# A nanobody against Synechocystis glutaminase

Our target is the glutaminase GlsA from Synechocystis sp., an enzyme that converts glutamine to glutamate. The site is one face of a helix, together with nearby loops.

Here is the target: MGIGVNSDPKVVHHQSIPKPNAMAIANYRAITTKQWQTWVEAARLQALNGKLPQYIPQLSLVDPGNFALDIGDQNGIIYEAGDTDLTFSLMSVVKPFLWLYILHHRGWQWAEQKVGDRPSHLPFNSVEQLEQDGGYPRNTMVNSGAICLAGHIPGATIEQRCENFLTWLNHTAQCQLWLDQELLASVHSLPNPRNLAIAHLLAAKGYVEDATLALETYNQLCCLSGCLKDLFKLGLMLQCPQPPLQPDTTARVKATMAKAGLYEMSEAFFRRTGFICKSGVSGLILACLPAPSPTIFACYSPPLNEEGNPVAPLALLEFLAEFTSRN

And here is our starting nanobody: EVQLVESGGGLVQPGGSLRLSCAASGFTFSRGGDAWYRQAPGKGRELVANIYSGGSFSYAKSVKGRFTISRDNAKNTLYLQMNSLRPEDTAVYYCANSTRTGDTNTMYWGQGTLVTVSS

Folding the sequences together gives this model.
């Protein structure tokens, strides 16, 4: 029981709430190497129809054939493919971890005064959605919510705010992320007037103190970069939090990802598959999969569909969903 | 009816060159993305070279600098120029196309052409 009869993202399904298939909690370690190889081949062939993003010049120049995949749990990797030494920026995949940071340090009661936890009816960068909502961002997976939260990272300068977040994230997830200065320069080379308008509206409505500080901190966070091992560890932190992170905090982040992590398809995809995902325009999907052992899917493939989701990672998740629903 | 037919395979000594061709009928290469794959006996099929629908290229690390993918739209033909061949390049080479129509991806494969690199 999926959705597919209603393509309007503003329409809420009232009569059918598909539950994750019980077989979607299947043992991923039972999938054979040959089956994985077949799925990867098909997914990468589908990606030939994708496109690189054009609005960030550095991202438009990557090798579109880049590919890396890890799936595993706290006991290790179940399957690995591609070139795992490739580096990439997090872009929008940073947003769940910015949400995690704010919830961890400020608590939910403070945070809900700044951002909501509802799906957006308009695109992820919509100024119009933010205007309709009086400056209160729909959720933390859209630009307005992320810019708002970035404006609340402590620090005397933009660089110190980014460093505070980066140091915390690297320590907490045991990652080796870094700020990619060349990518940041590329982001600055084509100013984003929609994000600028969002930041000014947030400041005008009192959700951030300084529009420029909020926007530029957000820009730097999006340029945090790493490799597949780092992305997998970020997923492991969400699935298997260690003190001082509280499980309720990561559960709340995952609930937001289920509602909004894949743009307009988020709720329908989650209801059909049980997969909790966040995509990024550099070509990333990070997903939490239902399983007896908390399972992470981390995949990098630059070509995107028209909605901005990476083609090959999404195709792999669809193959997994089909396989588990039959078994 | 859509067909992809590869040609140009054969026996070559290490260090030699071959040019593979893939003729399409029933559709036009100028739409969609194109690929060359290869499969050695007893091995999985692996990606060799791609042309993406937006016009960019990619190559497997093992062939980068030695192989060149190209397309001649006037002849509706995809090519793979293979230089500096090694015994490890021995495989059946397949032409593939991925064409997107609406929300559907349609994938076509050729029958394959055998390349043998033998010292």
């Amino acid at each position: 029981m999926g959705i597919g009869v209603n393509s309007d993202p503003k329409v809420v399904h009232h009569q059918s709430i598909p539950k994750p298939n019980a077989m979607a909690i299947a043992n991923y370690r039972a999938i054979t190497t040959k089956q994985w190889q077949t799925w990867v081949e098909a997914a990468r062939l589908q990606a030939l129809n994708g496109k690189l993003p054009q609005y960030i010049p550095q991202l438009s120049l990557v090798d579109p054939g880049n590919f890396a995949l890890d799936i595993g749990d706290q006991n290790g990797i179940i399957y690995e493919a591609g070139d795992t030494d490739l580096t990439f920026s997090l872009m929008s995949v940073v947003k769940p971890f910015l949400w995690l940071y704010i919830l961890h340090h400020r608590g939910w009661q403070w945070a809900e005064q700044k951002v909501g936890d509802r799906p957006s009816h308009l695109p992820f960068n919509s100024v119009e959605q933010l205007e309709q909502d009086g400056g209160y961002p729909r959720n933390t997976m859209v630009n307005s919510g992320a810019i708002c939260l970035a404006g609340h990272i402590p620090g005397a300068t933009i660089e110190q705010r980014c460093e505070n977040f980066l140091t915390w994230l690297n320590h907490t997830a045991q990652c080796q992320l870094w700020l990619d200065q060349e990518l940041l320069a590329s982001v600055h080379s084509l100013p984003n007037p929609r994000n600028l308008a969002i930041a000014h509206l947030l400041a005008a409505k009192g959700y951030v103190e300084d529009a420029t500080l909020a926007l530029e901190t957000y820009n730097q966070l999006c340029c945090l970069s790493g490799c597949l091992k780092d992305l997998f560890k970020l997923g492991l932190m969400l699935q298997c939090p260690q003190p001082p992170l509280q499980p309720d905090t990561t559960a709340r982040v995952k609930a937001t990802m289920a509602k909004a992590g894949l743009y307009e398809m988020s709720e329908a995809f989650f209801r059909r598959t049980g997969f909790i995902c966040k995509s990024g325009v550099s070509g990333l999907i990070l997903a939490c999969l239902p399983a007896p052992s908390p399972t992470i899917f981390a995949c990098y493939s630059p070509p995107l569909n028209e909605e901005g989701n990476p083609v090959a990672p999404l195709a792999l998740l669809e193959f997994l969903a089909e396989f588990t629903s039959r078994n | 009816e859509v067909q992809l037919v590869e040609s140009g395979g054969g026996l070559v000594q290490p260090g030699g060159s071959l040019r593979l061709s893939c003729a399409a009928s029933g559709f036009t290469f100028s739409r969609g993305g194109d690929a060359w794959y290869r499969q050695a006996p007893g091995k999985g099929r692996e990606l060799v070279a791609n042309i993406y629908s937006g016009g960019s290229f990619s190559y497997a690390k093992s062939v980068k600098g030695r192989f060149t993918i190209s397309r001649d739209n006037a002849k509706n033909t995809l090519y793979l120029q293979m230089n500096s061949l090694r015994p490890e390049d021995t495989a059946v080479y397949y032409c593939a196309n991925s064409t997107r129509t609406g929300d559907t991806n349609t994938m076509y494969w050729g029958q394959g052409t055998l390349v043998t690199v033998s010292s």

All structures are computed, and each change in binding reflects how a structure prediction model scores that variant's interface, with nothing measured. Numbering is sequential along each chain and follows no antibody scheme.

At the start, the binder's CDR3 lies against target L45, Q46 and N49, while CDR2 covers target L48 and the loop around P64. The framework adds salt bridges, from binder R45 to target E41 and from binder K61 to target D83. Every mutation we discuss is in the binder, made on the best design so far and compared with it.

## CDR2, between the helix and the loop

We begin with N50M, and predicted affinity is far lower. The original asparagine rests against target L48, whereas with methionine the binder cannot be placed reliably. A hydrophobic side chain seems a natural partner for leucine, so this result suggests that the position needs something else, perhaps polarity.

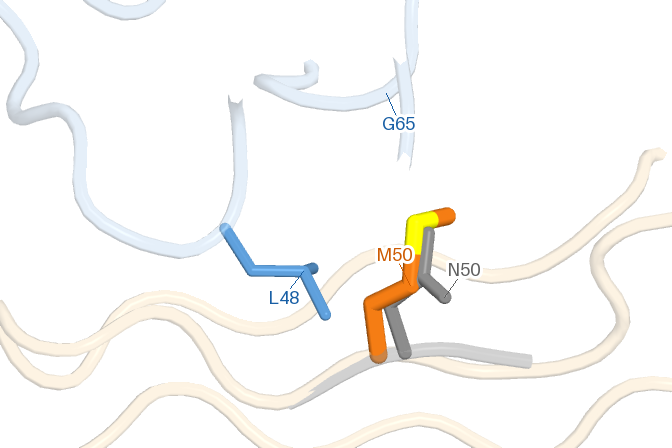
N50M beside target L48 and G65, with the old side chain in gray, the new one in orange and target residues in blue. Only one of the repeated predictions is pictured each time, with dashes for its possible hydrogen bonds; the text goes by what most predictions agree on, which may be fewer bonds.

Next comes F57K, which is predicted to be tolerated, with little change. Phenylalanine and lysine both just graze target D63 and P64. Elsewhere, the backbone of binder G33 gains a hydrogen bond to target N49, but the salt bridge to target D83 disappears. Such shifts may cancel out, and F57 stays.

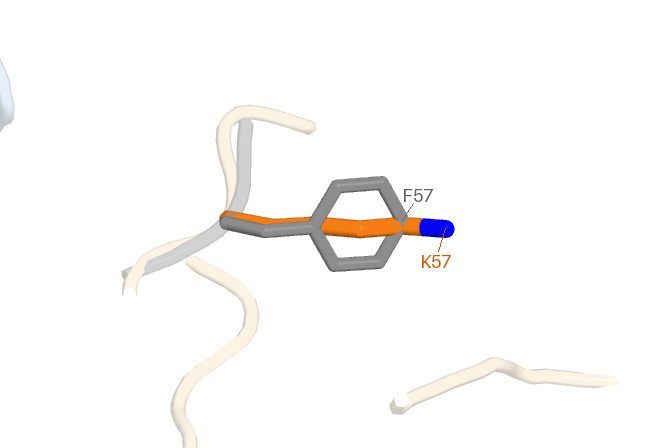
F57K, with no target residue near enough to be drawn.

N50Q gives a large predicted gain. Glutamine still leans on target L48, while binder Y37 now meets target L45 and binder S58 hydrogen bonds to target D63. Since methionine has similar reach, a reasonable inference is that the extra length helps when the polar amide is retained. We carry Q50 forward.

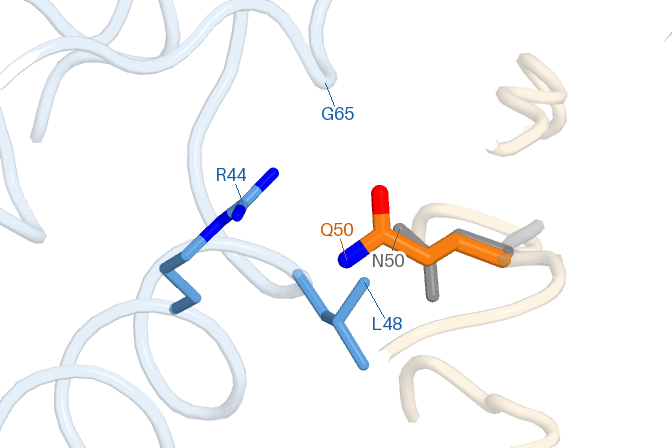
N50Q with target R44, L48 and G65.

## The CDRs around target N49 and D63

Now take R31E with S58R, a pair predicted to destabilize the complex severely. Binder R31 has no steady partner, but S58 hydrogen bonds to target D63 and the backbone of G65. The variant has no dependable binding geometry. Arginine could pair with aspartate in principle, yet may be too bulky here, although we cannot separate that from the charge reversal at position 31.

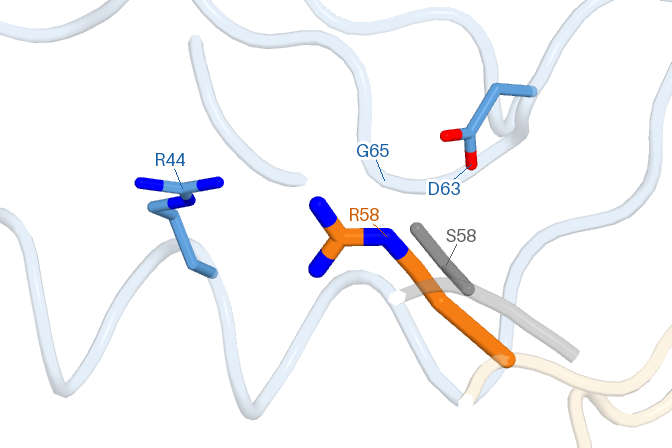
S58R with target R44, D63 and G65.

Combining R31S with S98M produces a large predicted loss. Position 31 has no lasting contact before or after. Binder S98 nestles against the helix, hydrogen bonding to target N49 and the backbone of L45. Methionine lies against target Q46 and N49 without those bonds. That makes S98M the likelier cause, though it is not tested alone.

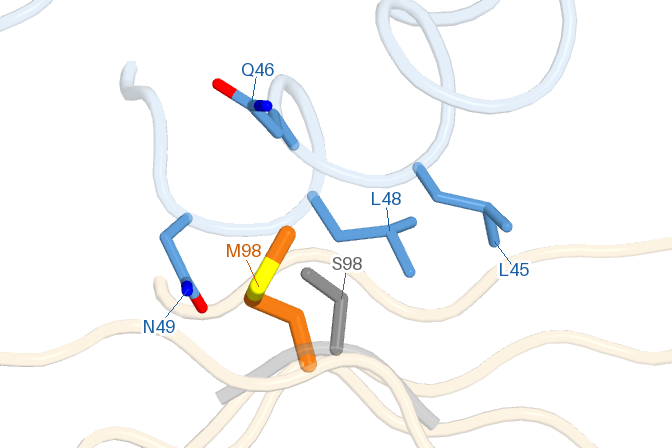
S98M with target L45, Q46, L48 and N49.

What about S58N together with S98L? This variant is far inferior by the score, and its placement on the target is uncertain. Both original serines make hydrogen bonds, one at the target's D63 loop and the other at its helix. Larger side chains may fit poorly at either spot, or both.

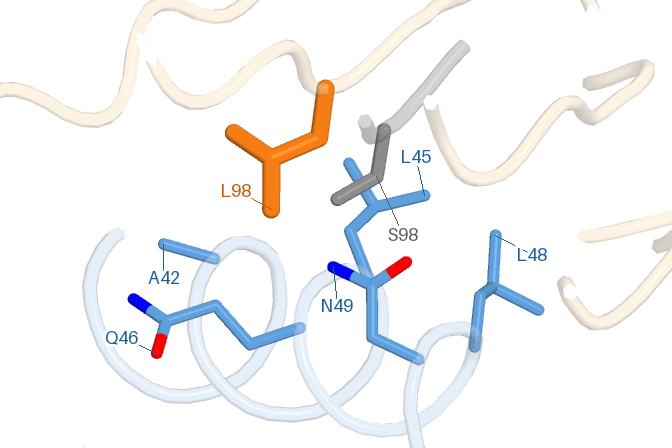
S98L with target A42, L45, Q46, L48 and N49.

In CDR1, R31D with G32Y is predicted to be advantageous. Aspartate only brushes target N49, but tyrosine settles against it, where glycine hardly reached. Binder S98 gains contact with target Q46 and gives up its side-chain hydrogen bonds, so those particular bonds appear dispensable. The new ring is a plausible source of the gain, but the credit belongs to the pair, and both are kept.

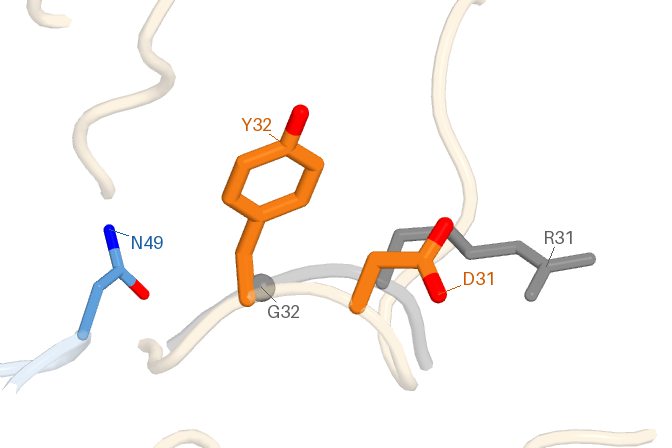
G32Y and R31D beside target N49.

## Along the helix and the P64 loop

With Y52V, predicted affinity is much lower. The tyrosine spans target A47, L48, P64 and P303, and hydrogen bonds to the backbone of P64 and G65. Valine reaches only L48 and P64, and its side chain cannot hydrogen bond. It is probably too short to tie the helix and loops together.

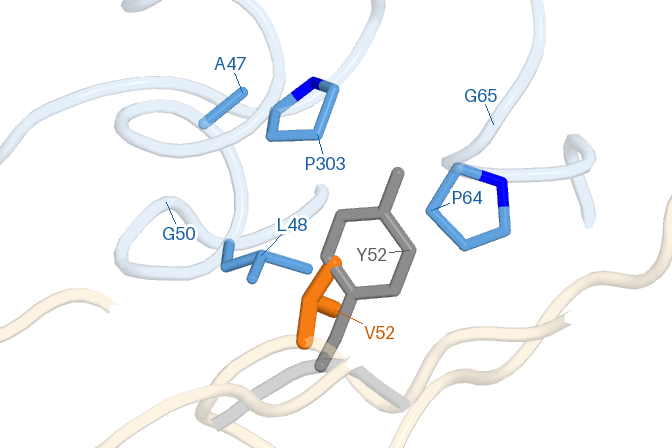
Y52V with target A47, L48, G50, P64, G65 and P303.

The pairing of Y32G and S98K is predicted to be highly damaging. It removes the ring from target N49 and puts a long, charged side chain where serine fits against target L45 and Q46. No trustworthy arrangement emerges. Earlier designs dock with glycine at position 32, so suspicion falls more on the lysine, without proof.

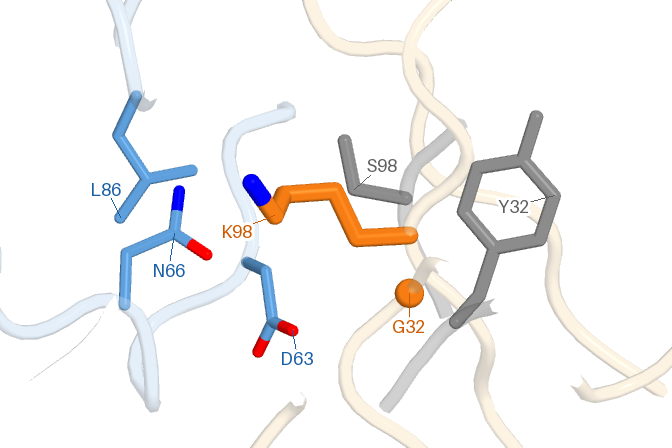
S98K and Y32G, with the old binder laid onto the new pose and target D63, N66 and L86 drawn.

F57T is predicted to stabilize the complex. Threonine, like phenylalanine, only skims target D63 and P64. Farther away, binder M107 gains contact with target E41, and binder N105 loses a hydrogen bond to target Q46. These contacts do not really explain the gain, but T57 joins the best design so far.

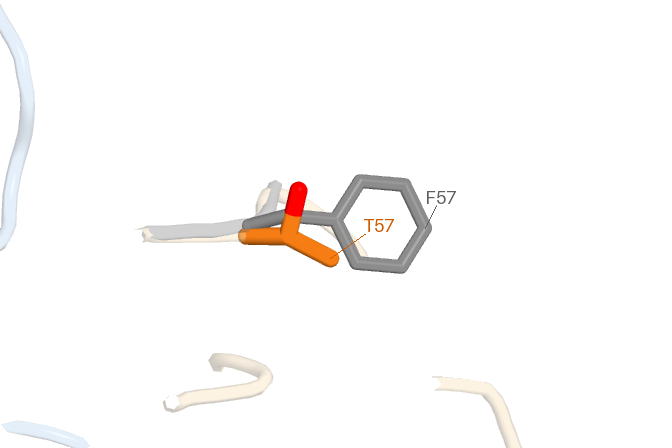
F57T, with no target residue within drawing distance.

## CDR2 and CDR3 across the site

Making S53Q, N97V and N105Y together leaves predicted affinity about the same. Position 53 bonds to target L48 backbone to backbone, which glutamine preserves. Position 97 stays at the fringe of target L45, and position 105 still lies against target Q46. Binder M107 picks up target M1, while binder S98 loses its backbone bond to target N49. None of these mutations is carried forward.

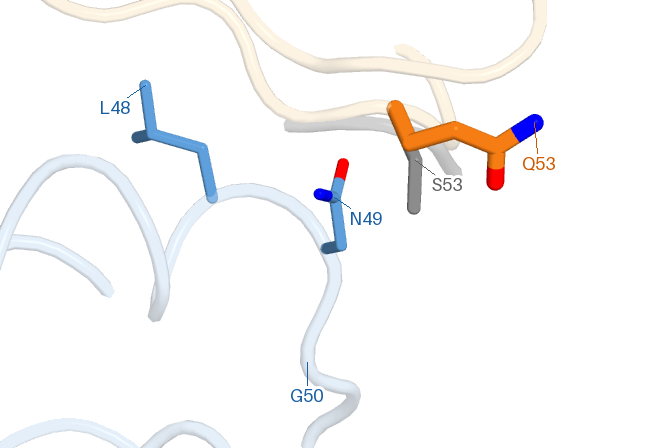
S53Q with target L48, N49 and G50.

For Y52W, we see a predicted loss. Tryptophan still covers target L48, P64 and P303, but hydrogen bonds to the backbone of target A47 in place of P64 and G65. The backbone bonds from binder G33 and S53 to the helix also vanish. A large ring seems to replace tyrosine better than valine does, while still disturbing the fit.

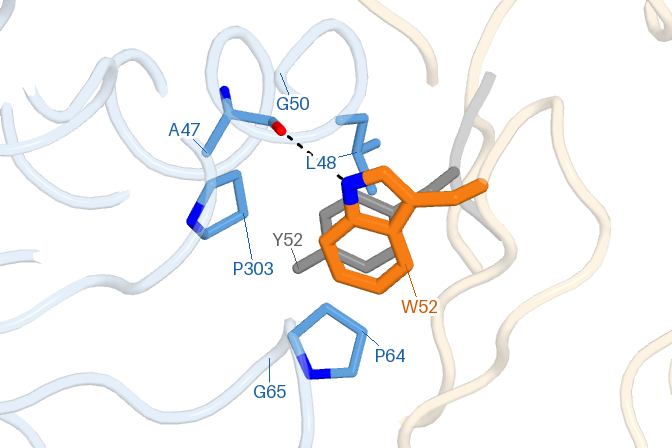
Y52W with target A47, L48, G50, P64, G65 and P303.

S58K is predicted to destabilize the complex greatly. Serine hydrogen bonds to target D63, and with lysine the binder finds no convincing position. Here the mutation stands alone, which supports the idea that small size matters more at this spot than complementary charge.

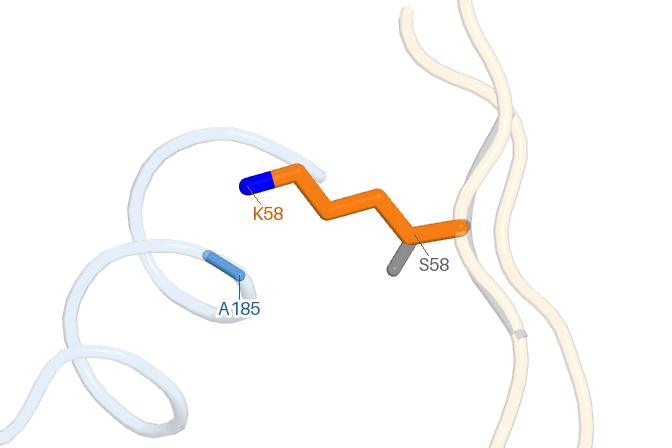
S58K, with the old binder laid onto the new pose and target A185 drawn.

The N97F variant is inferior by the score. Neither side chain has much contact with target L45. However, binder S98 loses its contacts with target Q46 and N49, and binder Y37 parts from target E41. The bulky ring may shift CDR3 indirectly, and N97 stays.

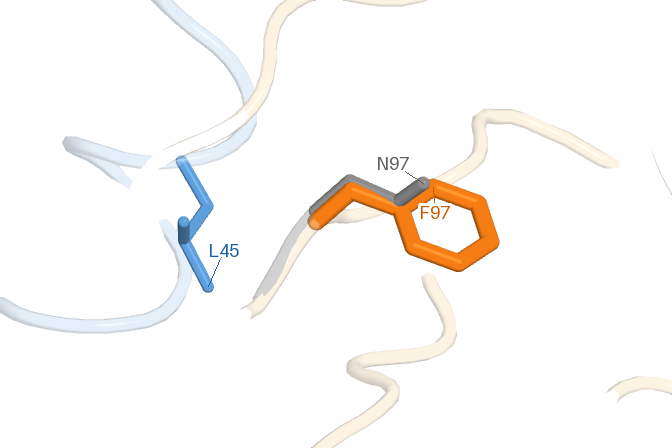
N97F near target L45.

## What this target wants from a binder

The best design overall carries R31D, G32Y, N50Q and F57T. Its predicted affinity is far higher than at the start, and its interface is modelled with confidence.

Here is its sequence: EVQLVESGGGLVQPGGSLRLSCAASGFTFSDYGDAWYRQAPGKGRELVAQIYSGGSTSYAKSVKGRFTISRDNAKNTLYLQMNSLRPEDTAVYYCANSTRTGDTNTMYWGQGTLVTVSS

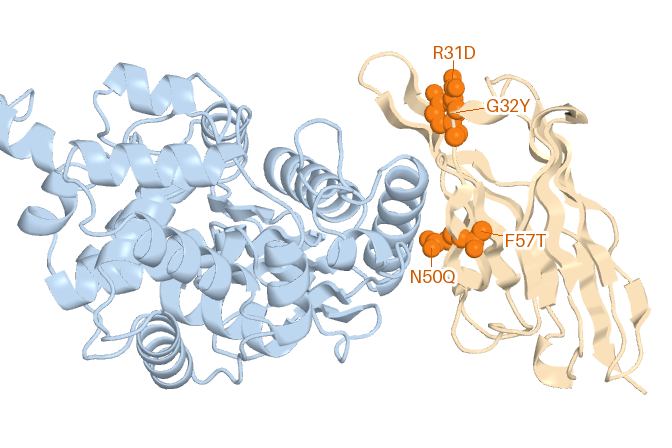
The whole final complex, with the target in pale blue, the binder in pale orange and side chains that differ from the start as orange spheres.

The predictions favor a binder that holds the helix and its neighboring loops together. In CDR2, that means tyrosine at 52 to bridge them, glutamine at 50 against target L48, and a small hydrogen-bonding serine at 58 beside target D63. Threonine is preferred at 57, for unclear reasons.

Along the helix, they favor binder D31 and Y32 as a pair near target N49, and compact serine at 98, although every replacement there comes with another mutation. Binder M107 covers target E41, A42 and L45, and the framework salt bridges to target E41 and D83 persist, but no variant mutates these binder residues.

The predictions argue against methionine at 50, valine or tryptophan at 52, phenylalanine at 97, and larger side chains at 58 and probably 98. At this site, a matching charge or hydrophobic partner does not appear to be enough unless the side chain also fits.